# Swapping side chains in an antibody Fv against a Naegleria CHCH domain protein

The target is a CHCH domain-containing protein from Naegleria: MSPKPFDEEESSDLDTIIEGLGACAKQYWEMDKCLEAHNHSWSACQAFVLNLKKCYNELEQKGLRSVQNDRAIQAEIQRLKLAKKKKEMEKKVITEKNNE

The starting Fv, numbered sequentially along each chain: VH: DVQLQESGPSLVKPSQTLSLTCSVTGDTDDFHPRSWIRKFPGNRLEYMGYVFLEGKRYYNPSLKSRISITRDTSKNQYYLDLNSVTTEDTATYYCANGDMPYWGQGTLVTVSA VL: DIVLTQSPATLSVTPGNSVSLSCRASQSVGTNLHWYQQKSHESPRLLIKAASTLASGIPSRFSGSGSGTDFTLSINSVETEDFGMYFCQQYSQFPSTFGGGTKLEIK

In silico complex, binder last:
């Protein structure tokens, strides 16, 4: 017998929590790119640290700061990287097809 | 007031992993690197690395893949693991908040057979 | 890595006199330099942040100056409590690095 799915109200609460996991991953990734490009100089990347802080402040207002963790952030960053690679692959295939 | 306290073994044998804990109290702002720094005999200081927020980590290349710094926000603690130690890793180890330079009291770790 | 060279290695002074300690960087660090005092068996104590800003609770006889590659810590009218080790730290580039220190001792 299959497990009973959550009711609509319970599913809505769970969906809100799931959407909050790794929500600031894009800002985290942009900060990482800046640090890599600037030999890990924190002073050169303060604009990105402030953007990340702003994102976390918004999460705190929604009660979602406490569910953030390294695994969720890194998983979302990997999803963003994969999506970018898929878009670049699709663009390359189109370019190669047009050159034929 | 921010206070940092190191804890862990004072004696480690060569080839083992040195593991230390930093407990942080009084800190309400997470947007600072959580660092480990060591002082060798002869007063030379080395910045070992840091963890930021949910686990972004940067390590001194001199330590290569031997170092790991991790964080447990539920305990307000962060950790140092240094693998494959030798007698040259004998030092006083400090945890520090690098951006607002609060330092722990330091803990001497001796690596000896 | 950015090398910080401190001089002199040891500085002997009679209390009441003034001294200056030097820190030179192998490349520009802007103003991203801290000064610390460390006495035996104690944690380092921040004296000067960002090259010239006096840290909270530090007596006004301490001051810092410089930018780029040349930095100076000055102590006017040295007191007996000021003896100990002094070192600089750059945080412009990772890894952050420290000078070798200057020992301030009684003459």

All structures and binding effects here are predicted by computation, and none has been measured.

## VH F52M

The likely effect of VH F52M is that binding gets much weaker. VH Phe52 in CDR-H2 rests against target Met31, Trp42 and Leu52, while its backbone hydrogen-bonds to Tyr28. With methionine, the Fv cannot be placed reliably. Both side chains are hydrophobic, so this patch probably needs the shape of a flat, rigid ring. The starting design remains the current lead.

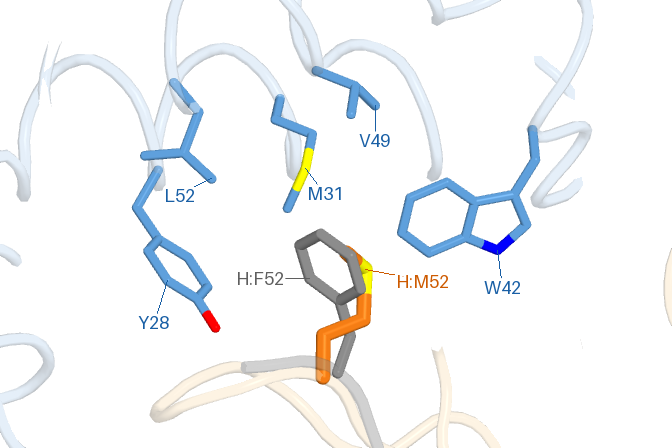
VH F52M laid onto the earlier pose, with the old side chain gray, the new one orange, and target Met31, Trp42 and Leu52 blue. The close-ups each come from a single predicted structure, whose polar contacts are dashed; the text goes by what most predictions agree on, which may be fewer bonds.

## VH H32Q

VH H32Q is predicted to stabilize the complex. The CDR-H1 histidine has no consistent partner, whereas glutamine hydrogen-bonds to target Gln46, plausibly because its flexible amide reaches better. Elsewhere, VH Asp99 gains a bond to the target's Ser43 backbone, and VH Lys56 meets Leu35 but approaches the like-charged Lys81. VH Asp30 loses its salt bridge to target Arg65, and VH Leu53 leaves Tyr28 and Leu52. This variant becomes the current lead.

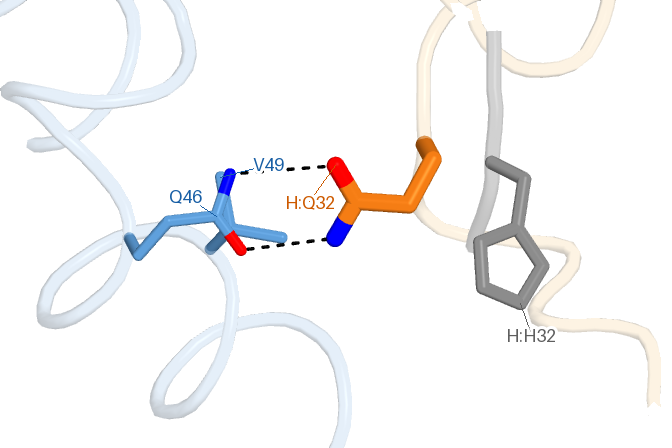
VH H32Q beside target Gln46 and Val49.

## VH Y50R

With VH Y50R, predicted affinity falls. The CDR-H2 tyrosine hydrogen-bonds to target His40 and leans on Trp42. Arginine still touches Trp42 and bonds to the His40 backbone, but the recently gained contacts with Gln46, Ser43 and Leu35 disappear. It seems an imperfect stand-in for the ring, and tyrosine stays.

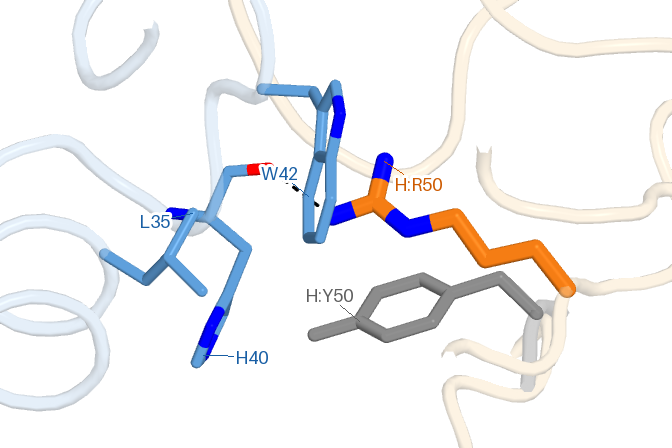
VH Y50R with target Leu35, His40 and Trp42.

## VH L53N

The expected effect of VH L53N is much weaker binding. In the current lead, this CDR-H2 leucine sits against target Tyr56, while asparagine only grazes Tyr28 and Asp70. A small polar amide presumably cannot replace that hydrophobic contact, and the swap is dropped.

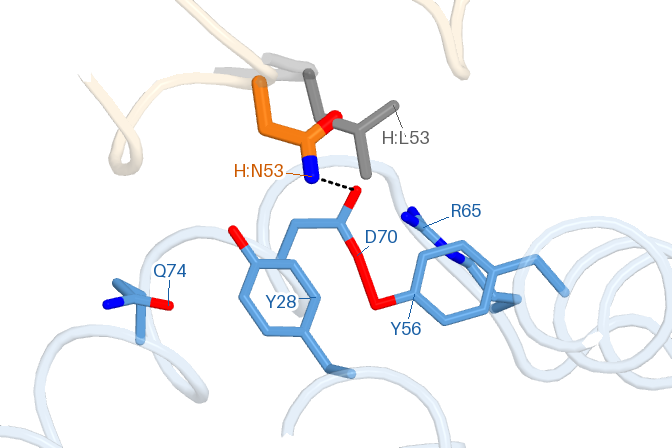
VH L53N among target Tyr28, Tyr56 and Asp70.

## VH Y58F

VH Y58F leaves the modelled complex about as stable as before. Either ring at this CDR-H2 position lies against target His40, suggesting that the hydroxyl contributes little. The current lead keeps its tyrosine.

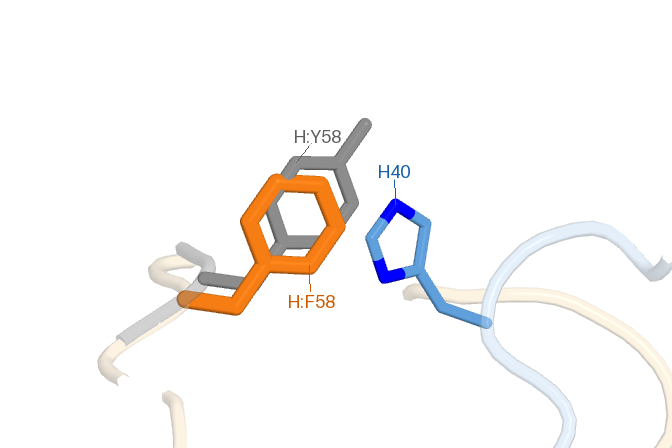
VH Y58F next to target His40.

## VH D99L

With VH D99L, computed affinity rises. The CDR-H3 aspartate touches target Trp42 and hydrogen-bonds to the backbone of Trp42 and Ser43. Leucine instead settles against Ser43 and Gln46. The light chain also gains hydrogen bonds, from VL Asn32 to target Ser43 and from the VL Ser92 backbone to Ser41. Stripping water from a carboxylate is costly, and aspartate's bonds may not have repaid that cost. The current lead now carries VH H32Q and D99L.

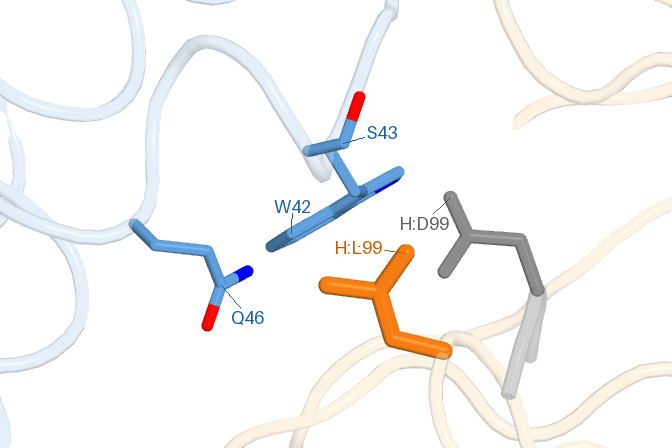
VH D99L with target Trp42, Ser43 and Gln46, the old binder laid onto the new pose.

## VH F31I

VH F31I is expected to weaken binding greatly. VH Phe31 in CDR-H1 covers Leu52, Lys53 and Tyr56 on a target helix, and the variant has no dependable binding geometry. The shorter, beta-branched isoleucine probably cannot span that surface. Phenylalanine is retained.

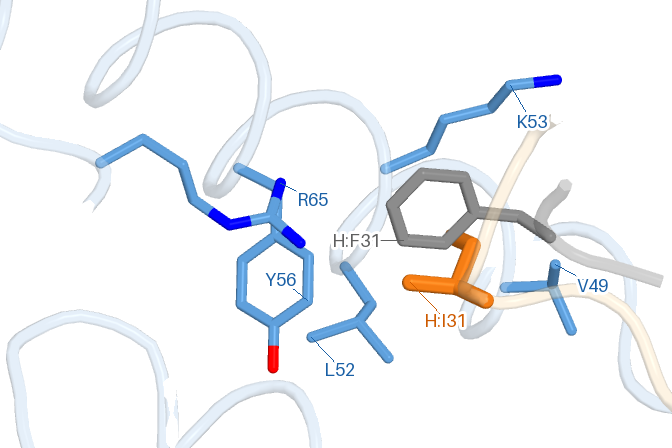
VH F31I near target Leu52, Lys53 and Tyr56.

## VH Y50P, G55L and Y58H

Together, VH Y50P, G55L and Y58H strongly destabilize the predicted complex. Within CDR-H2, VH Pro50 still touches target Trp42 but lacks tyrosine's hydrogen bonds to His40 and Trp42. VH Leu55 trades glycine's backbone bond to target Gln74 for contact with Tyr28, Met31 and Trp42. VH His58 stays against target His40 and adds a hydrogen bond.

The Fv shifts, and VH Glu54 loses target Val67 and its salt bridge to Arg71. The new packing apparently fails to make up for these losses, though no single swap can be blamed. None is kept.

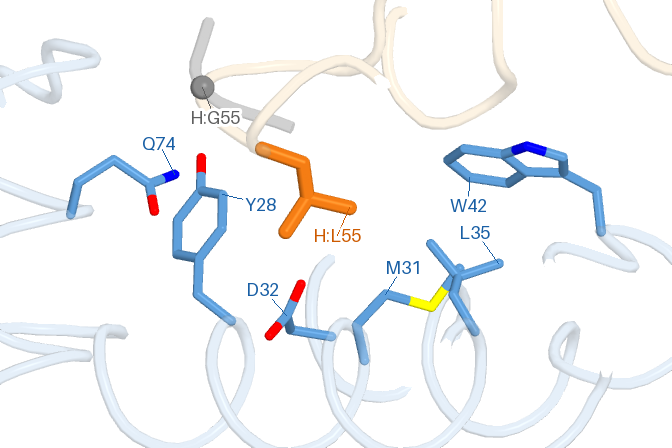
VH G55L with target Tyr28, Met31, Trp42 and Gln74, the old binder laid onto the new pose.

## VH F52M and Y58I with VL Y91F

With VH F52M, VH Y58I and VL Y91F, predicted affinity falls steeply. In the current lead, VH Phe52 contacts target Met31, Trp42 and Leu52, VH Tyr58 meets His40, and VL Tyr91 in CDR-L3 touches Ser43. The variant's placement is too uncertain to read new contacts. VH F52M was damaging alone and may suffice here, so the other swaps cannot be judged. All are discarded.

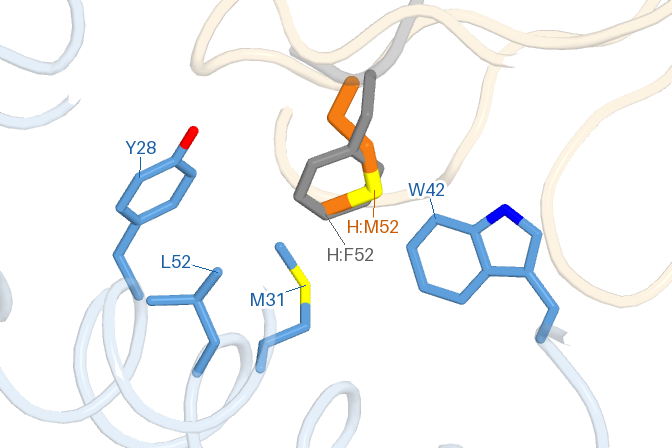
VH F52M amid target Tyr28, Met31, Trp42 and Leu52.

## VH D29G, E54S and G55N

The computed effect of VH D29G, E54S and G55N is far weaker binding. VH Asp29 in CDR-H1 and VH Glu54 in CDR-H2 form salt bridges with target Lys53 and Arg71, respectively, and the VH Gly55 backbone bonds to Gln74. No trustworthy arrangement emerges after the swaps. Removing the acids is a plausible cause, but its effect cannot be separated from replacing the glycine. The current lead stands.

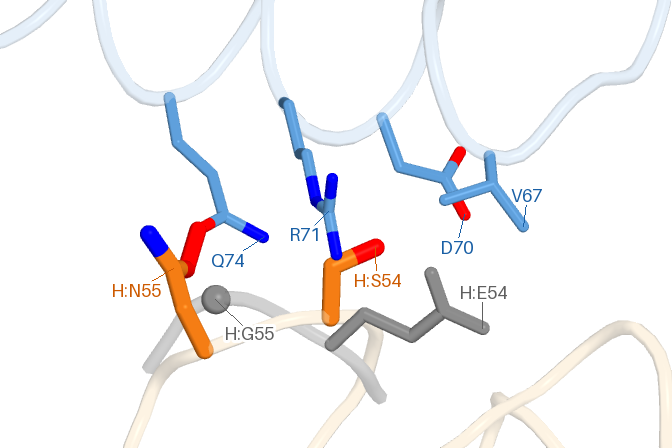
VH E54S and G55N near target Val67, Arg71 and Gln74.

## VH L53F

VH L53F severely destabilizes the modelled complex. Leucine fits against target Tyr56, but phenylalanine leaves the docking unresolved. Since asparagine also fares badly, the position seems to require leucine's size and shape as well as its hydrophobicity. Leucine stays.

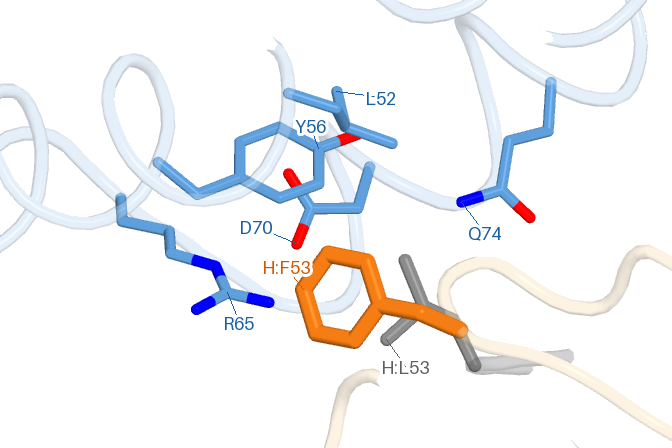
VH L53F laid onto the earlier pose, near target Leu52, Tyr56 and Gln74.

## VH Y50V

With VH Y50V, expected affinity drops sharply. Tyrosine hydrogen-bonds to target His40 and Trp42 while lying against the latter, and the valine variant finds no convincing position. Valine is probably too short, and its side chain cannot hydrogen-bond. The swap is set aside.

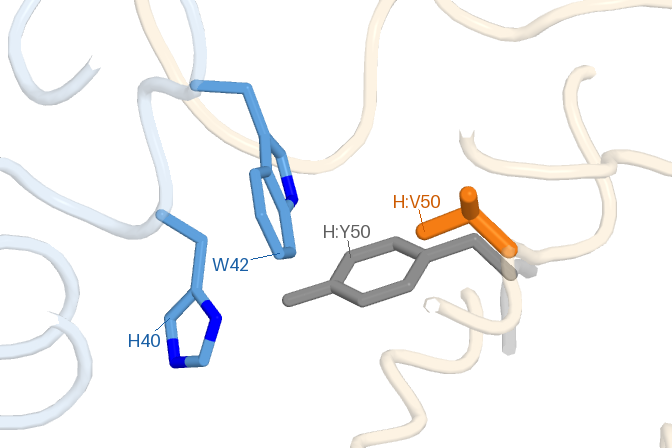
VH Y50V laid onto the earlier pose, beside target His40 and Trp42.

## VH Y50S

The predicted effect of VH Y50S is that binding gets much weaker. Tyrosine's contacts with target His40 and Trp42 again give way to an ill-defined complex. Serine has a hydroxyl, but presumably that group needs the ring to carry it to its partners and supply packing. The current lead is unchanged.

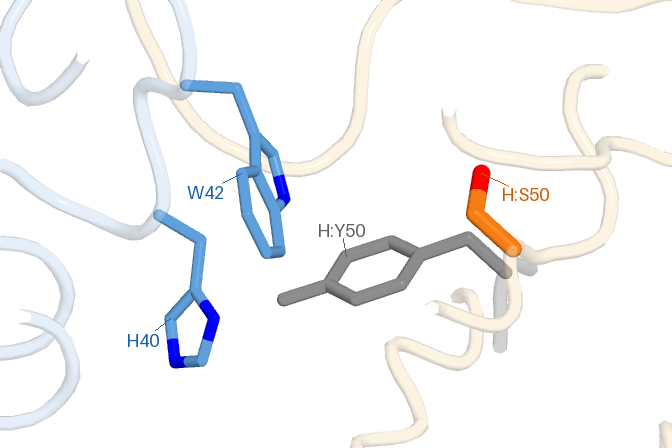
VH Y50S laid onto the earlier pose, with target His40 and Trp42.

## VH G55S, K56Y and P101E

Combined, VH G55S, K56Y and P101E are predicted to stabilize the complex. In CDR-H2, VH Ser55 keeps glycine's backbone bond to target Gln74, nestles against that residue and adds a hydrogen bond to the Arg71 backbone. The old VH Lys56 pairs with target Asp32 and touches Leu35, but sits near the positive Lys81. VH Tyr56 removes that like-charge encounter, hydrogen-bonds to Asp32 and spreads across Tyr28, Met31, Asp32, Leu35 and His40. At VH position 101 in CDR-H3, neither residue makes lasting contact.

Nearby, VH Leu53 regains target Tyr28 and the VH Glu54 backbone bonds to Gln74, while VL Ser92 loses its bond to Ser41. The contacts point toward CDR-H2 as the source of the gain, but no swap is isolated. All three enter the current lead.

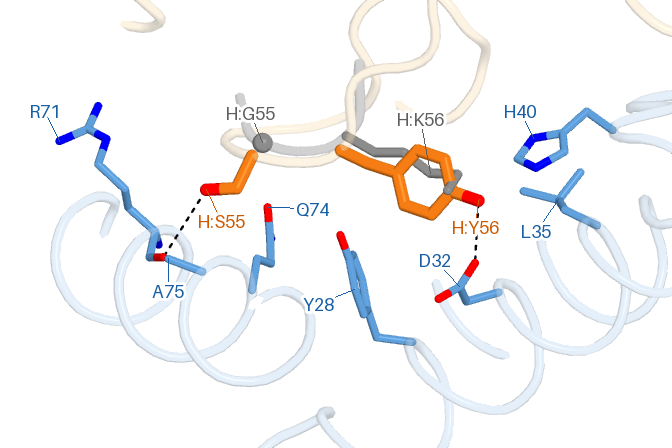
VH K56Y and G55S with target Tyr28, Asp32, Leu35, His40, Arg71 and Gln74.

## VH D29F, Q32R and L99G

With VH D29F, Q32R and L99G, modelled affinity falls a long way. The variant gives up VH Asp29's salt bridge to target Lys53, VH Gln32's bond to Gln46, and VH Leu99's now faint contact with Trp42 and Gln46. None of the replacements engages the target consistently. CDR-H2 also loses its backbone bonds to Gln74 and packing against Arg71, although VH Tyr56 now touches Gln74. The losses probably add up, and the variant is not adopted.

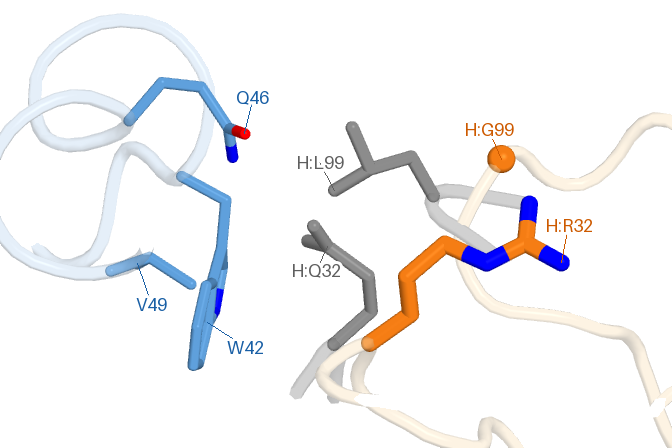
VH Q32R and L99G near target Trp42, Gln46 and Val49.

## The design with VH H32Q, G55S, K56Y, D99L and P101E

The best design overall carries these five swaps, has a confidently modelled interface and is predicted to bind far better than the starting Fv.

Its sequence: VH: DVQLQESGPSLVKPSQTLSLTCSVTGDTDDFQPRSWIRKFPGNRLEYMGYVFLESYRYYNPSLKSRISITRDTSKNQYYLDLNSVTTEDTATYYCANGLMEYWGQGTLVTVSA VL: DIVLTQSPATLSVTPGNSVSLSCRASQSVGTNLHWYQQKSHESPRLLIKAASTLASGIPSRFSGSGSGTDFTLSINSVETEDFGMYFCQQYSQFPSTFGGGTKLEIK

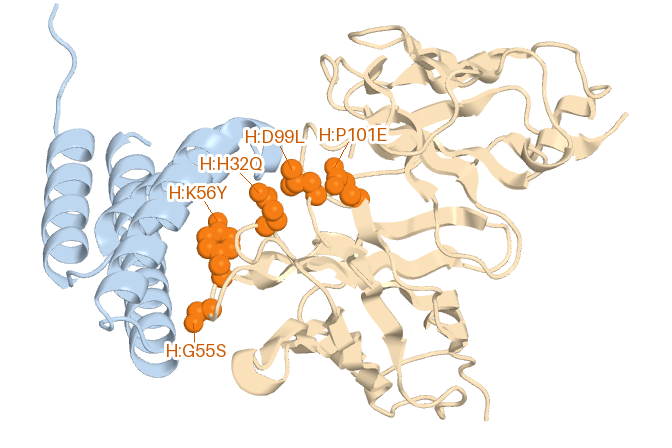
The whole final complex, with the target pale blue, the binder pale orange and side chains that differ from the start as orange spheres.

## What this target wants from a binder

The predictions favor an aromatic core: VH Phe31 against target Lys53 and Tyr56, VH Phe52 on Met31, Trp42 and Leu52, and VH Tyr50 bonded to His40 and Trp42. They prefer leucine at VH 53, while VH 58 accepts tyrosine or phenylalanine against target His40.

Around that core, they favor glutamine at VH 32 to reach target Gln46, and leucine over aspartate at VH 99. VH Ser55, Tyr56 and Glu101 are supported only as a set. The acids at VH 29 and 54, facing target Lys53 and Arg71, look worth keeping, though neither was changed alone. VL Asn32, Tyr91 and Phe94 complete the site around target Asn39, His40 and Ser43.

The predictions argue against removing the core rings, even for other hydrophobic side chains, against making VH 53 polar or bulkier, and against trading established polar contacts for extra packing.